How does a small protein grip a surface that is greasy in one place and charged in the next? Our target, a DUF3768 domain-containing protein from Paracoccus, sets methionine, isoleucine and tyrosine side chains among exposed backbone groups, arginines and acids. A binder has to cover the first kind without leaving the others unpaired. Every structure and binding effect here is computed, not measured.

The target: MLDADKQTYTCRKCSHNFDVQHQPSQCPACGHTGAAREFPTVETHLIAQQNDAFRKGMIAGLPRDMLGRIVSTPGVRAMGRDFETAAYVSVAKDTVFSEANDPWGARDFGAVSVNGTKVWWKIDLYNNDFDGGSEAPCDLAQTRRLVTILLPSEY

Our starting binder, 66 residues long: MEIIDIPRETFERLRRASEEERERLIEEILREHGIDPAGVFQLSESEDNIFVSLGNGVVLLRIEEN

Computed backbone of the complex, before any changes:
Amino acid sequence: MLDADKQTYTCRKCSHNFDVQHQPSQCPACGHTGAAREFPTVETHLIAQQNDAFRKGMIAGLPRDMLGRIVSTPGVRAMGRDFETAAYVSVAKDTVFSEANDPWGARDFGAVSVNGTKVWWKIDLYNNDFDGGSEAPCDLAQTRRLVTILLPSEY
Amino acid sequence: MEIIDIPRETFERLRRASEEERERLIEEILREHGIDPAGVFQLSESEDNIFVSLGNGVVLLRIEEN
Repeated sequence: MLDADKQTYTCRKCSHNFDVQHQPSQCPACGHTGAAREFPTVETHLIAQQNDAFRKGMIAGLPRDMLGRIVSTPGVRAMGRDFETAAYVSVAKDTVFSEANDPWGARDFGAVSVNGTKVWWKIDLYNNDFDGGSEAPCDLAQTRRLVTILLPSEY
Repeated sequence: MEIIDIPRETFERLRRASEEERERLIEEILREHGIDPAGVFQLSESEDNIFVSLGNGVVLLRIEEN
């Protein structure tokens, strides 16, 4: 009997895609076990790849079809322009994700230390007018990213 | 990433410019600083910063301090 409620997940270890009804904890191909972020849906995995590419592009340059904005909060700007620039670079280079800050594997939130001060970053996926969420998050043509660099006190 | 400090007046002109005029002004600024402007694409701007993507790197235009 075909199960109409199945979703396609990917194993973050071996990249195998598989269809199951519920969030898996083990890869049927390689045997890898783990929490939800080790087995994102294909959609979440693609979003995570695009999120990483956007942040990498903050210093390496982005292709024209990967659109978005990068903003700092008043608290970050109040620390001074050298601090803001250092925060921008640190966010662009952040590769540390854990169960605590990335439980679903979307790679859309993190924390870095900038001159001894903790700074958070987040990515939100908007429509092309920046007036609502993207209706097709995986489609770069319909999605604009907002990277916000903020202090924990401003959350 | 290259950082160019520009006068506040110049930054405000960039913010008010049409898309075509802004691209031309950014190219002029880059050339004045010895940077090849081929493939310029403005990535984002904040209150005091403009991030300019060159396809293979980013230039930060920011308001100089006085």

Edits are always to the binder. Each trial is compared with the parent, the best design so far, which stays in place unless we adopt the variant.

## Trial 1: L43W

We begin with L43W, at a strand leucine that has no lasting target contact. The variant is a better predicted binder and becomes the parent. Trp43 makes no steady contact either, so the effect may be indirect. Binder Phe41 and Gln42 gain packing on target Leu62 and Leu67, while hydrogen bonds to the target backbone are rearranged.

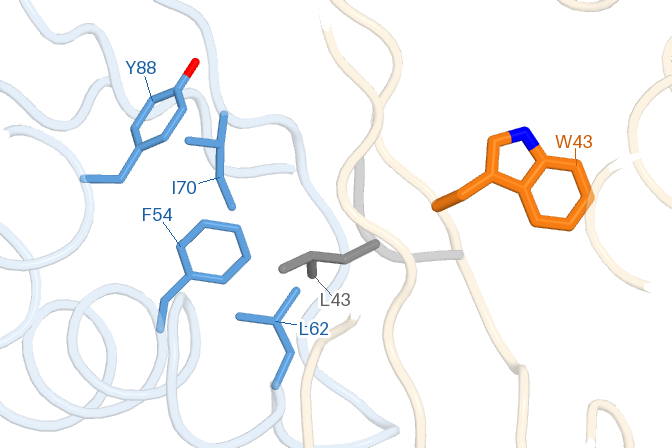
L43W near target Phe54, Leu62, Ile70 and Tyr88, with the old side chain gray, the new one orange and target residues blue. These views use one predicted model apiece and draw its polar contacts as dashes; the text goes by what most predictions agree on, which may be fewer bonds.

## Trial 2: F41Y+F51E

Phe41 rests on the target's Leu62, Pro63 and Arg64, and Phe51 on its Ile70 and Tyr88. Together, F41Y+F51E is predicted to destabilize the complex severely, and no reliable binding mode emerges. Burying a carboxylate is a plausible cost, though the edits cannot be separated.

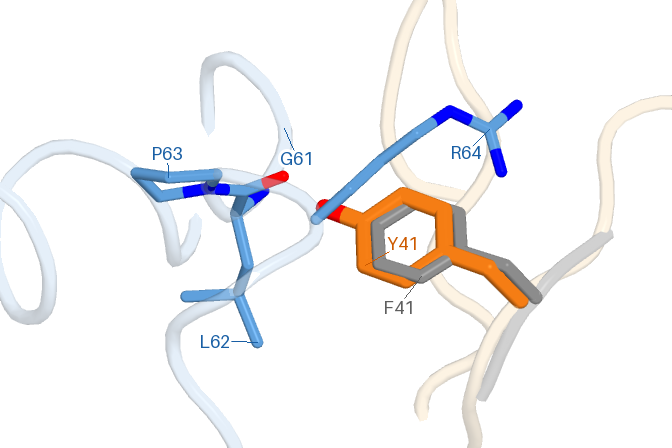
F41Y, overlaid on the parent's pose, with target Gly61 to Arg64.

## Trial 3: D5Q

D5Q neutralizes an aspartate that forms a salt bridge with target Arg81. We get a far poorer predicted binder. Gln5 still hydrogen-bonds to the arginine, but binder Met1 leaves target Ile59. The charge itself seems to matter.

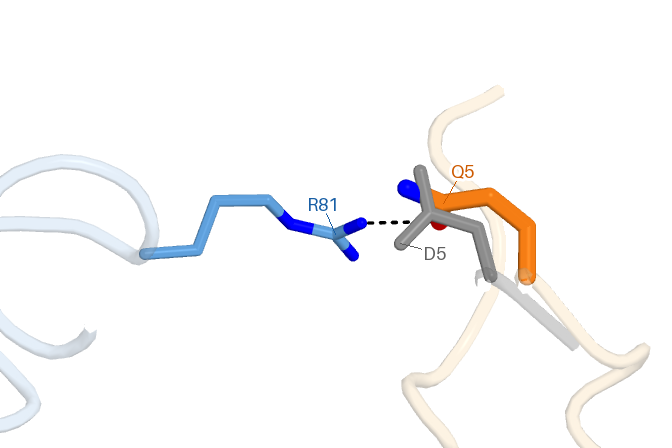
D5Q with target Arg81.

## Trial 4: F51Y+E64Y

F51Y+E64Y adds a hydroxyl to the ring on target Ile70 and Tyr88, and replaces a glutamate that only grazes target Arg81. The pair is predicted to destabilize the complex greatly, leaving its geometry uncertain. The hydroxyl may fit badly, or the lost negative charge may matter.

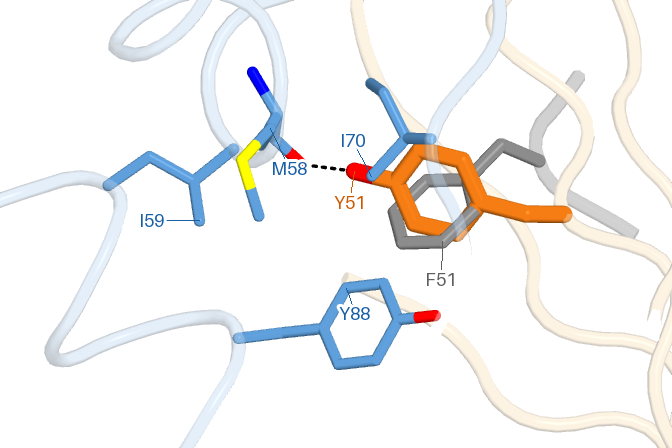
F51Y with target Met58, Ile59, Ile70 and Tyr88.

## Trial 5: Q42F

Gln42 hydrogen-bonds to the backbone of target Met66 and lies against Leu67. With Q42F, the design is a much poorer predicted binder. The binder shifts: Phe42 meets target Gly61, and binder Met1 trades target Ile59 for Thr85 and Tyr88. Perhaps the ring cannot fit the original arrangement.

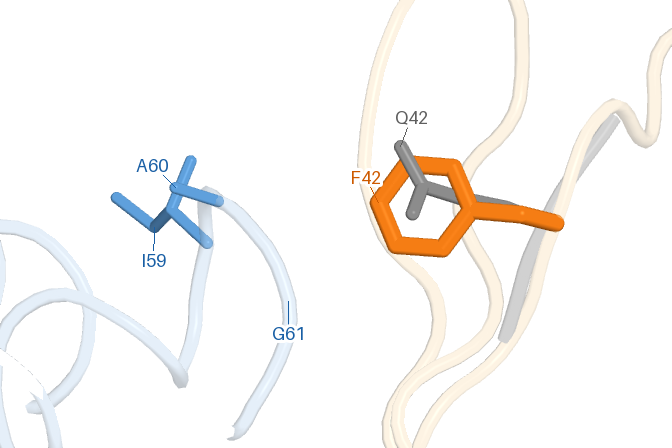
Q42F with target Ile59, Ala60 and Gly61, the parent overlaid on the new pose.

## Trial 6: M1F+S44E

Next is M1F+S44E. Met1 holds target Ile59 by packing and a backbone hydrogen bond, while Ser44 touches target Arg69 and bonds to Ile70's backbone. This combination is predicted to destabilize the complex sharply. No dependable structure results, so we cannot tell which edit is responsible.

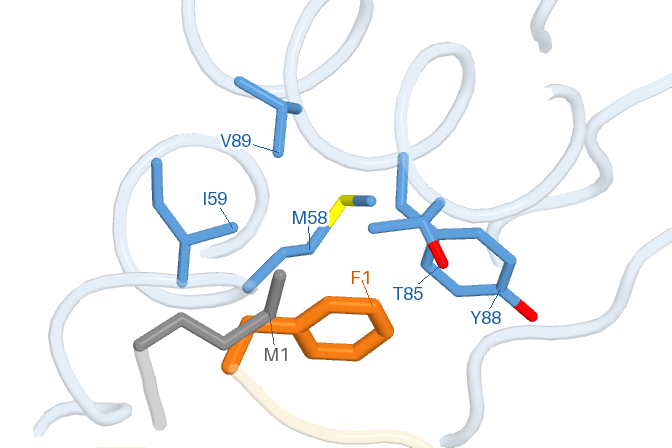
M1F with target Met58, Ile59, Thr85, Tyr88 and Val89.

## Trial 7: Q42M+F51V

Q42M+F51V replaces the amide beside target Met66 and Leu67 and shrinks the side chain on target Ile70 and Tyr88. The result is a far poorer predicted binder, with no trustworthy placement. Valine may leave a gap, but the methionine could contribute too.

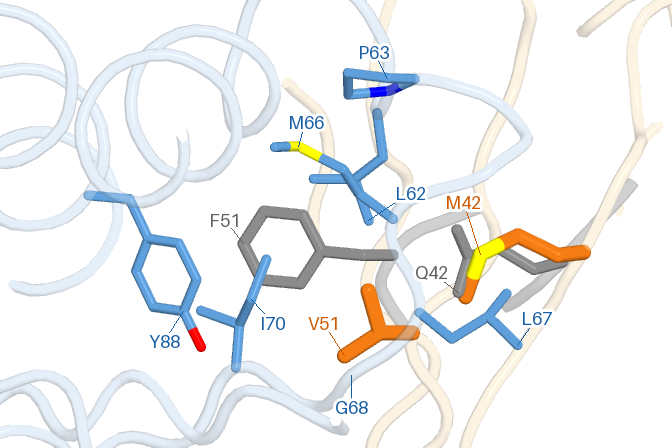
Q42M+F51V with target Leu62, Pro63, Met66 to Gly68, Ile70 and Tyr88.

## Trial 8: F51W

F51W, on its own, enlarges the ring that meets target Ile70 and Tyr88. It is predicted to destabilize the complex strongly. Trp51 keeps Ile70 and reaches target Met58 and Leu62, but loses Tyr88, and binder Phe41 and Gln42 give up their leucine contacts. Shape probably counts for more here than hydrophobic area.

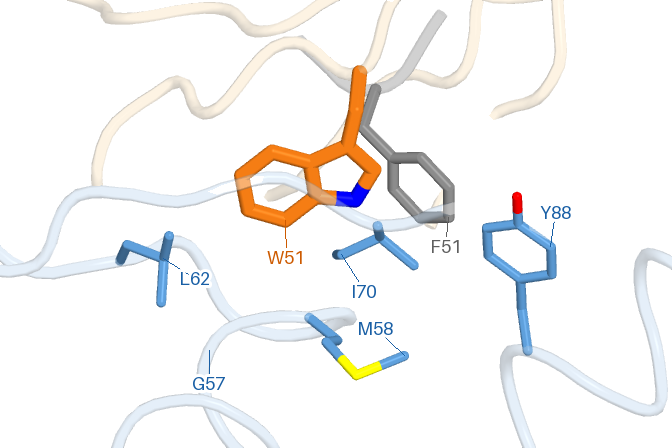
F51W with target Gly57, Met58, Leu62, Ile70 and Tyr88.

## Trial 9: S44I+S53N

Ser44 contacts target Arg69 and the Ile70 backbone, whereas Ser53 just brushes target Leu62. The double edit S44I+S53N is predicted to stabilize the complex, and we adopt it. Ile44 touches Arg69 and Ile70 only lightly in this model. Asn53 nestles against target Gly61 and Leu62 and hydrogen-bonds to the latter's backbone. Its longer reach may help offset the contacts that binder Gln42 loses, although neither edit is tested alone.

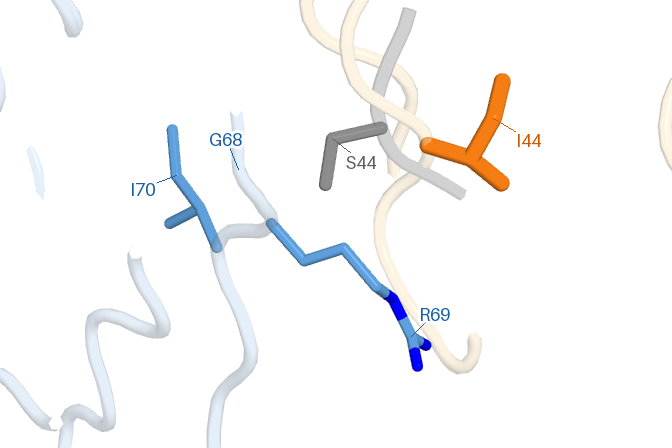
S44I with target Gly68, Arg69 and Ile70.

## Trial 10: V40E+G55Y

V40E+G55Y alters two loop residues. Val40 has a backbone hydrogen bond to target Arg64, and Gly55 hardly reaches target Ala60 to Leu62. Here we obtain a better predicted binder, our new parent. Glu40 forms a salt bridge with Arg64, and Tyr55 lies against Pro63 and Arg64, which binder Phe41 releases. Pairing the arginine's charge and covering its nonpolar stem could both contribute.

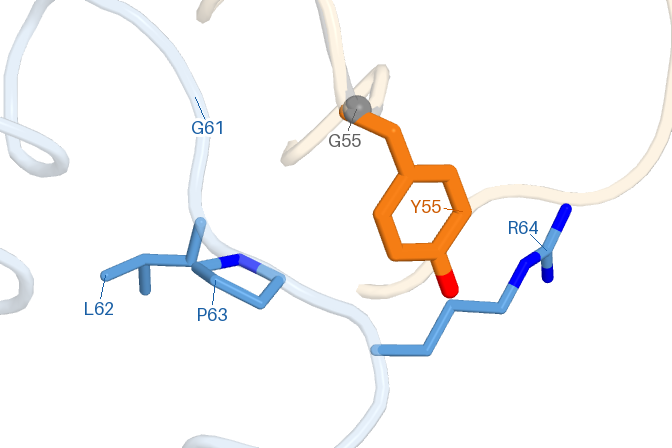
G55Y with target Gly61 to Arg64.

## Trial 11: E47P

E47P puts proline in place of a loop glutamate that leans on target Arg77. Predicted stability is essentially unchanged, so the parent stays. Pro47 touches Arg77 and target Val71, suggesting that this contact does not need a charge.

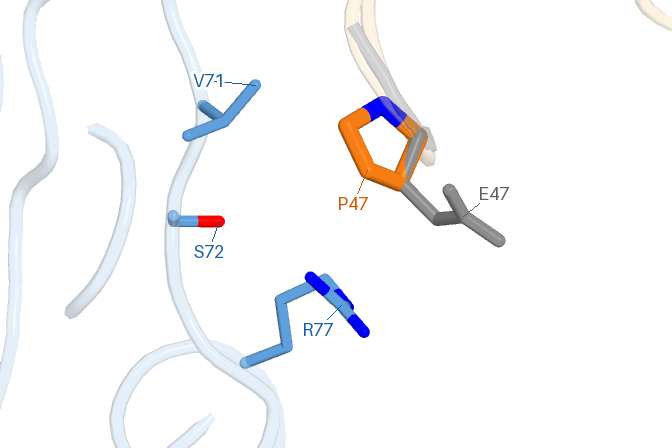
E47P with target Val71, Ser72 and Arg77.

## Trial 12: F41Q+Q42N

By now Phe41 has no steady target partner, and Gln42 only skims target Arg64 and Leu67. Changing both, F41Q+Q42N, gives a poorer predicted binder. Neither new residue holds a contact, and binder Asp48 even gains a salt bridge to target Arg77. The contacts do not explain this result.

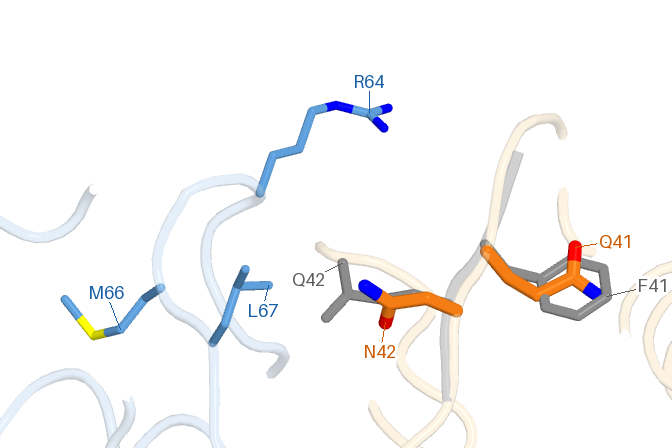
F41Q+Q42N with target Arg64, Met66 and Leu67.

## Trial 13: F51L

F51L puts an aliphatic side chain where the ring meets target Ile70 and Tyr88. The edit is predicted to destabilize the complex greatly. Leu51 retains only Ile70, the binder moves, and its Ile44 loses the packing it has on target Arg69 and Ile70 in the parent. Like tryptophan, leucine misses Tyr88, so spanning both partners appears important.

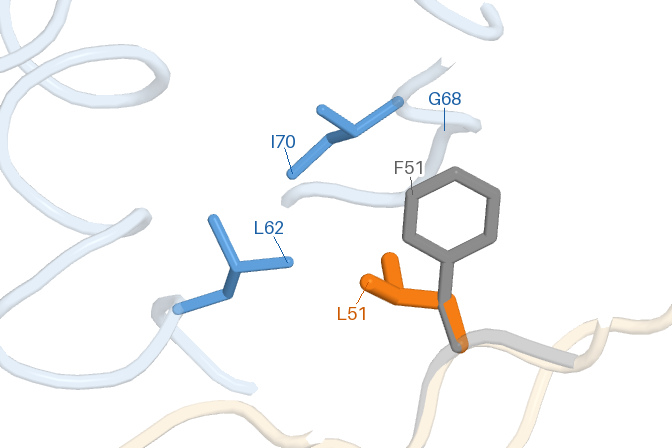
F51L with target Leu62, Gly68 and Ile70, the parent overlaid on the new pose.

## Trial 14: D5W+V58L

Asp5 pairs with target Arg81, and Val58 sits against target Met58 and Ile59. D5W+V58L makes a much poorer predicted binder, whose position is unresolved. Losing the salt bridge might suffice, as D5Q suggests, so leucine's share is unknown.

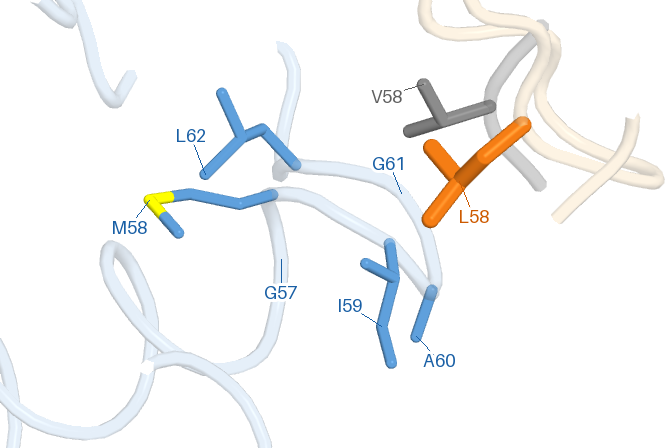
V58L, overlaid on the parent's pose, with target Gly57 to Leu62.

## Trial 15: N49W+V58Y

N49W+V58Y replaces an asparagine hydrogen-bonded to target Glu84 and Tyr88, along with the valine on target Met58 and Ile59. These edits are predicted to destabilize the complex heavily, and no convincing arrangement appears. Crowding by either ring, or the loss of those hydrogen bonds, could be the cause.

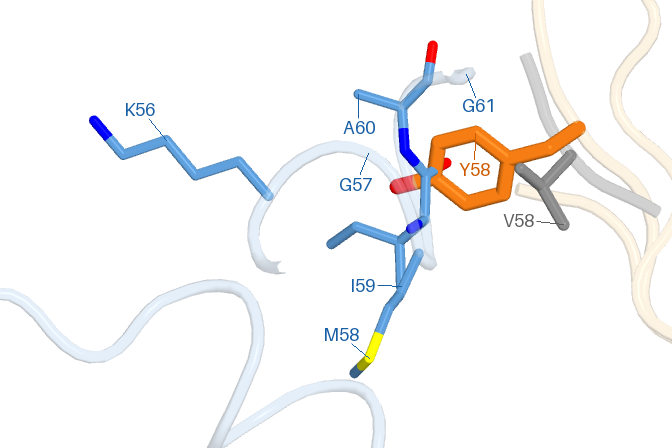
V58Y, overlaid on the parent's pose, with target Lys56 to Gly61.

## Trial 16: D48S+Y55P

Asp48 touches target Arg77 but sits near the like-charged Glu84, while Tyr55 covers target Pro63 and Arg64. With D48S+Y55P we have a far poorer predicted binder. Ser48 scarcely reaches either neighbor, Pro55 has no steady contact, and binder Gly57 loses its backbone bond to target Ala60. Lost packing and a distorted loop may outweigh any relief from repulsion.

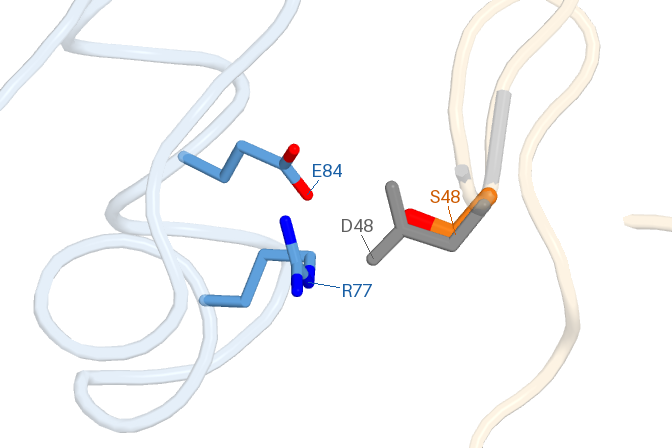
D48S with target Arg77 and Glu84.

## Trial 17: F51W+V58N

F51W+V58N enlarges the ring on target Ile70 and Tyr88 and brings a polar side chain to target Met58 and Ile59. The complex is predicted to be severely destabilized, with no credible docking. F51W is already costly in an earlier parent, so asparagine's part is unclear.

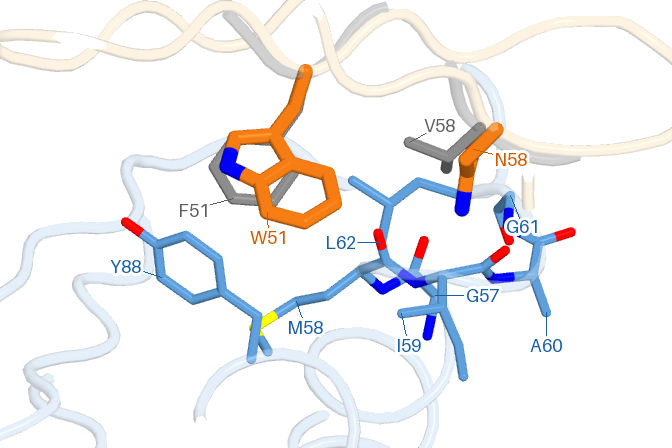
F51W+V58N, overlaid on the parent's pose, with target Gly57 to Leu62 and Tyr88.

## What this target asks of a binder

The best design comes from trial 10 and carries V40E+L43W+S44I+S53N+G55Y. It is a far better predicted binder than the start, with a confidently modelled interface.

Its sequence: MEIIDIPRETFERLRRASEEERERLIEEILREHGIDPAGEFQWIESEDNIFVNLYNGVVLLRIEEN

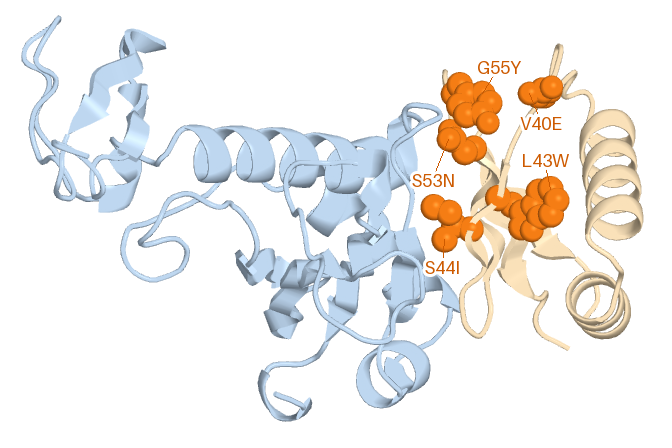
The final complex, with the target pale blue, the binder pale orange and the changed side chains as orange spheres.

The predictions favor a closely fitted nonpolar center: binder Phe51 across target Ile70 and Tyr88, Ile44 on Arg69 and Ile70, and Val58 on Met58 and Ile59. They also favor Trp43, despite its lack of steady target contact.

Around that center, they favor acids facing the target's arginines, with binder Asp5 and Glu65 at Arg81 and Glu40 at Arg64. Binder Tyr55 covers the target's Pro63 and Arg64. Short amides supply hydrogen bonds, from binder Asn49 to target Glu84 and Tyr88, and from Asn53 to the target's Leu62 backbone.

The clearest things to avoid are resizing binder Phe51, neutralizing Asp5 and putting phenylalanine at position 42. Position 47 tolerates proline. The preferences at binder positions 40, 44, 49, 53, 55 and 58 rest on paired edits, and Glu65 is never varied, so those remain tentative.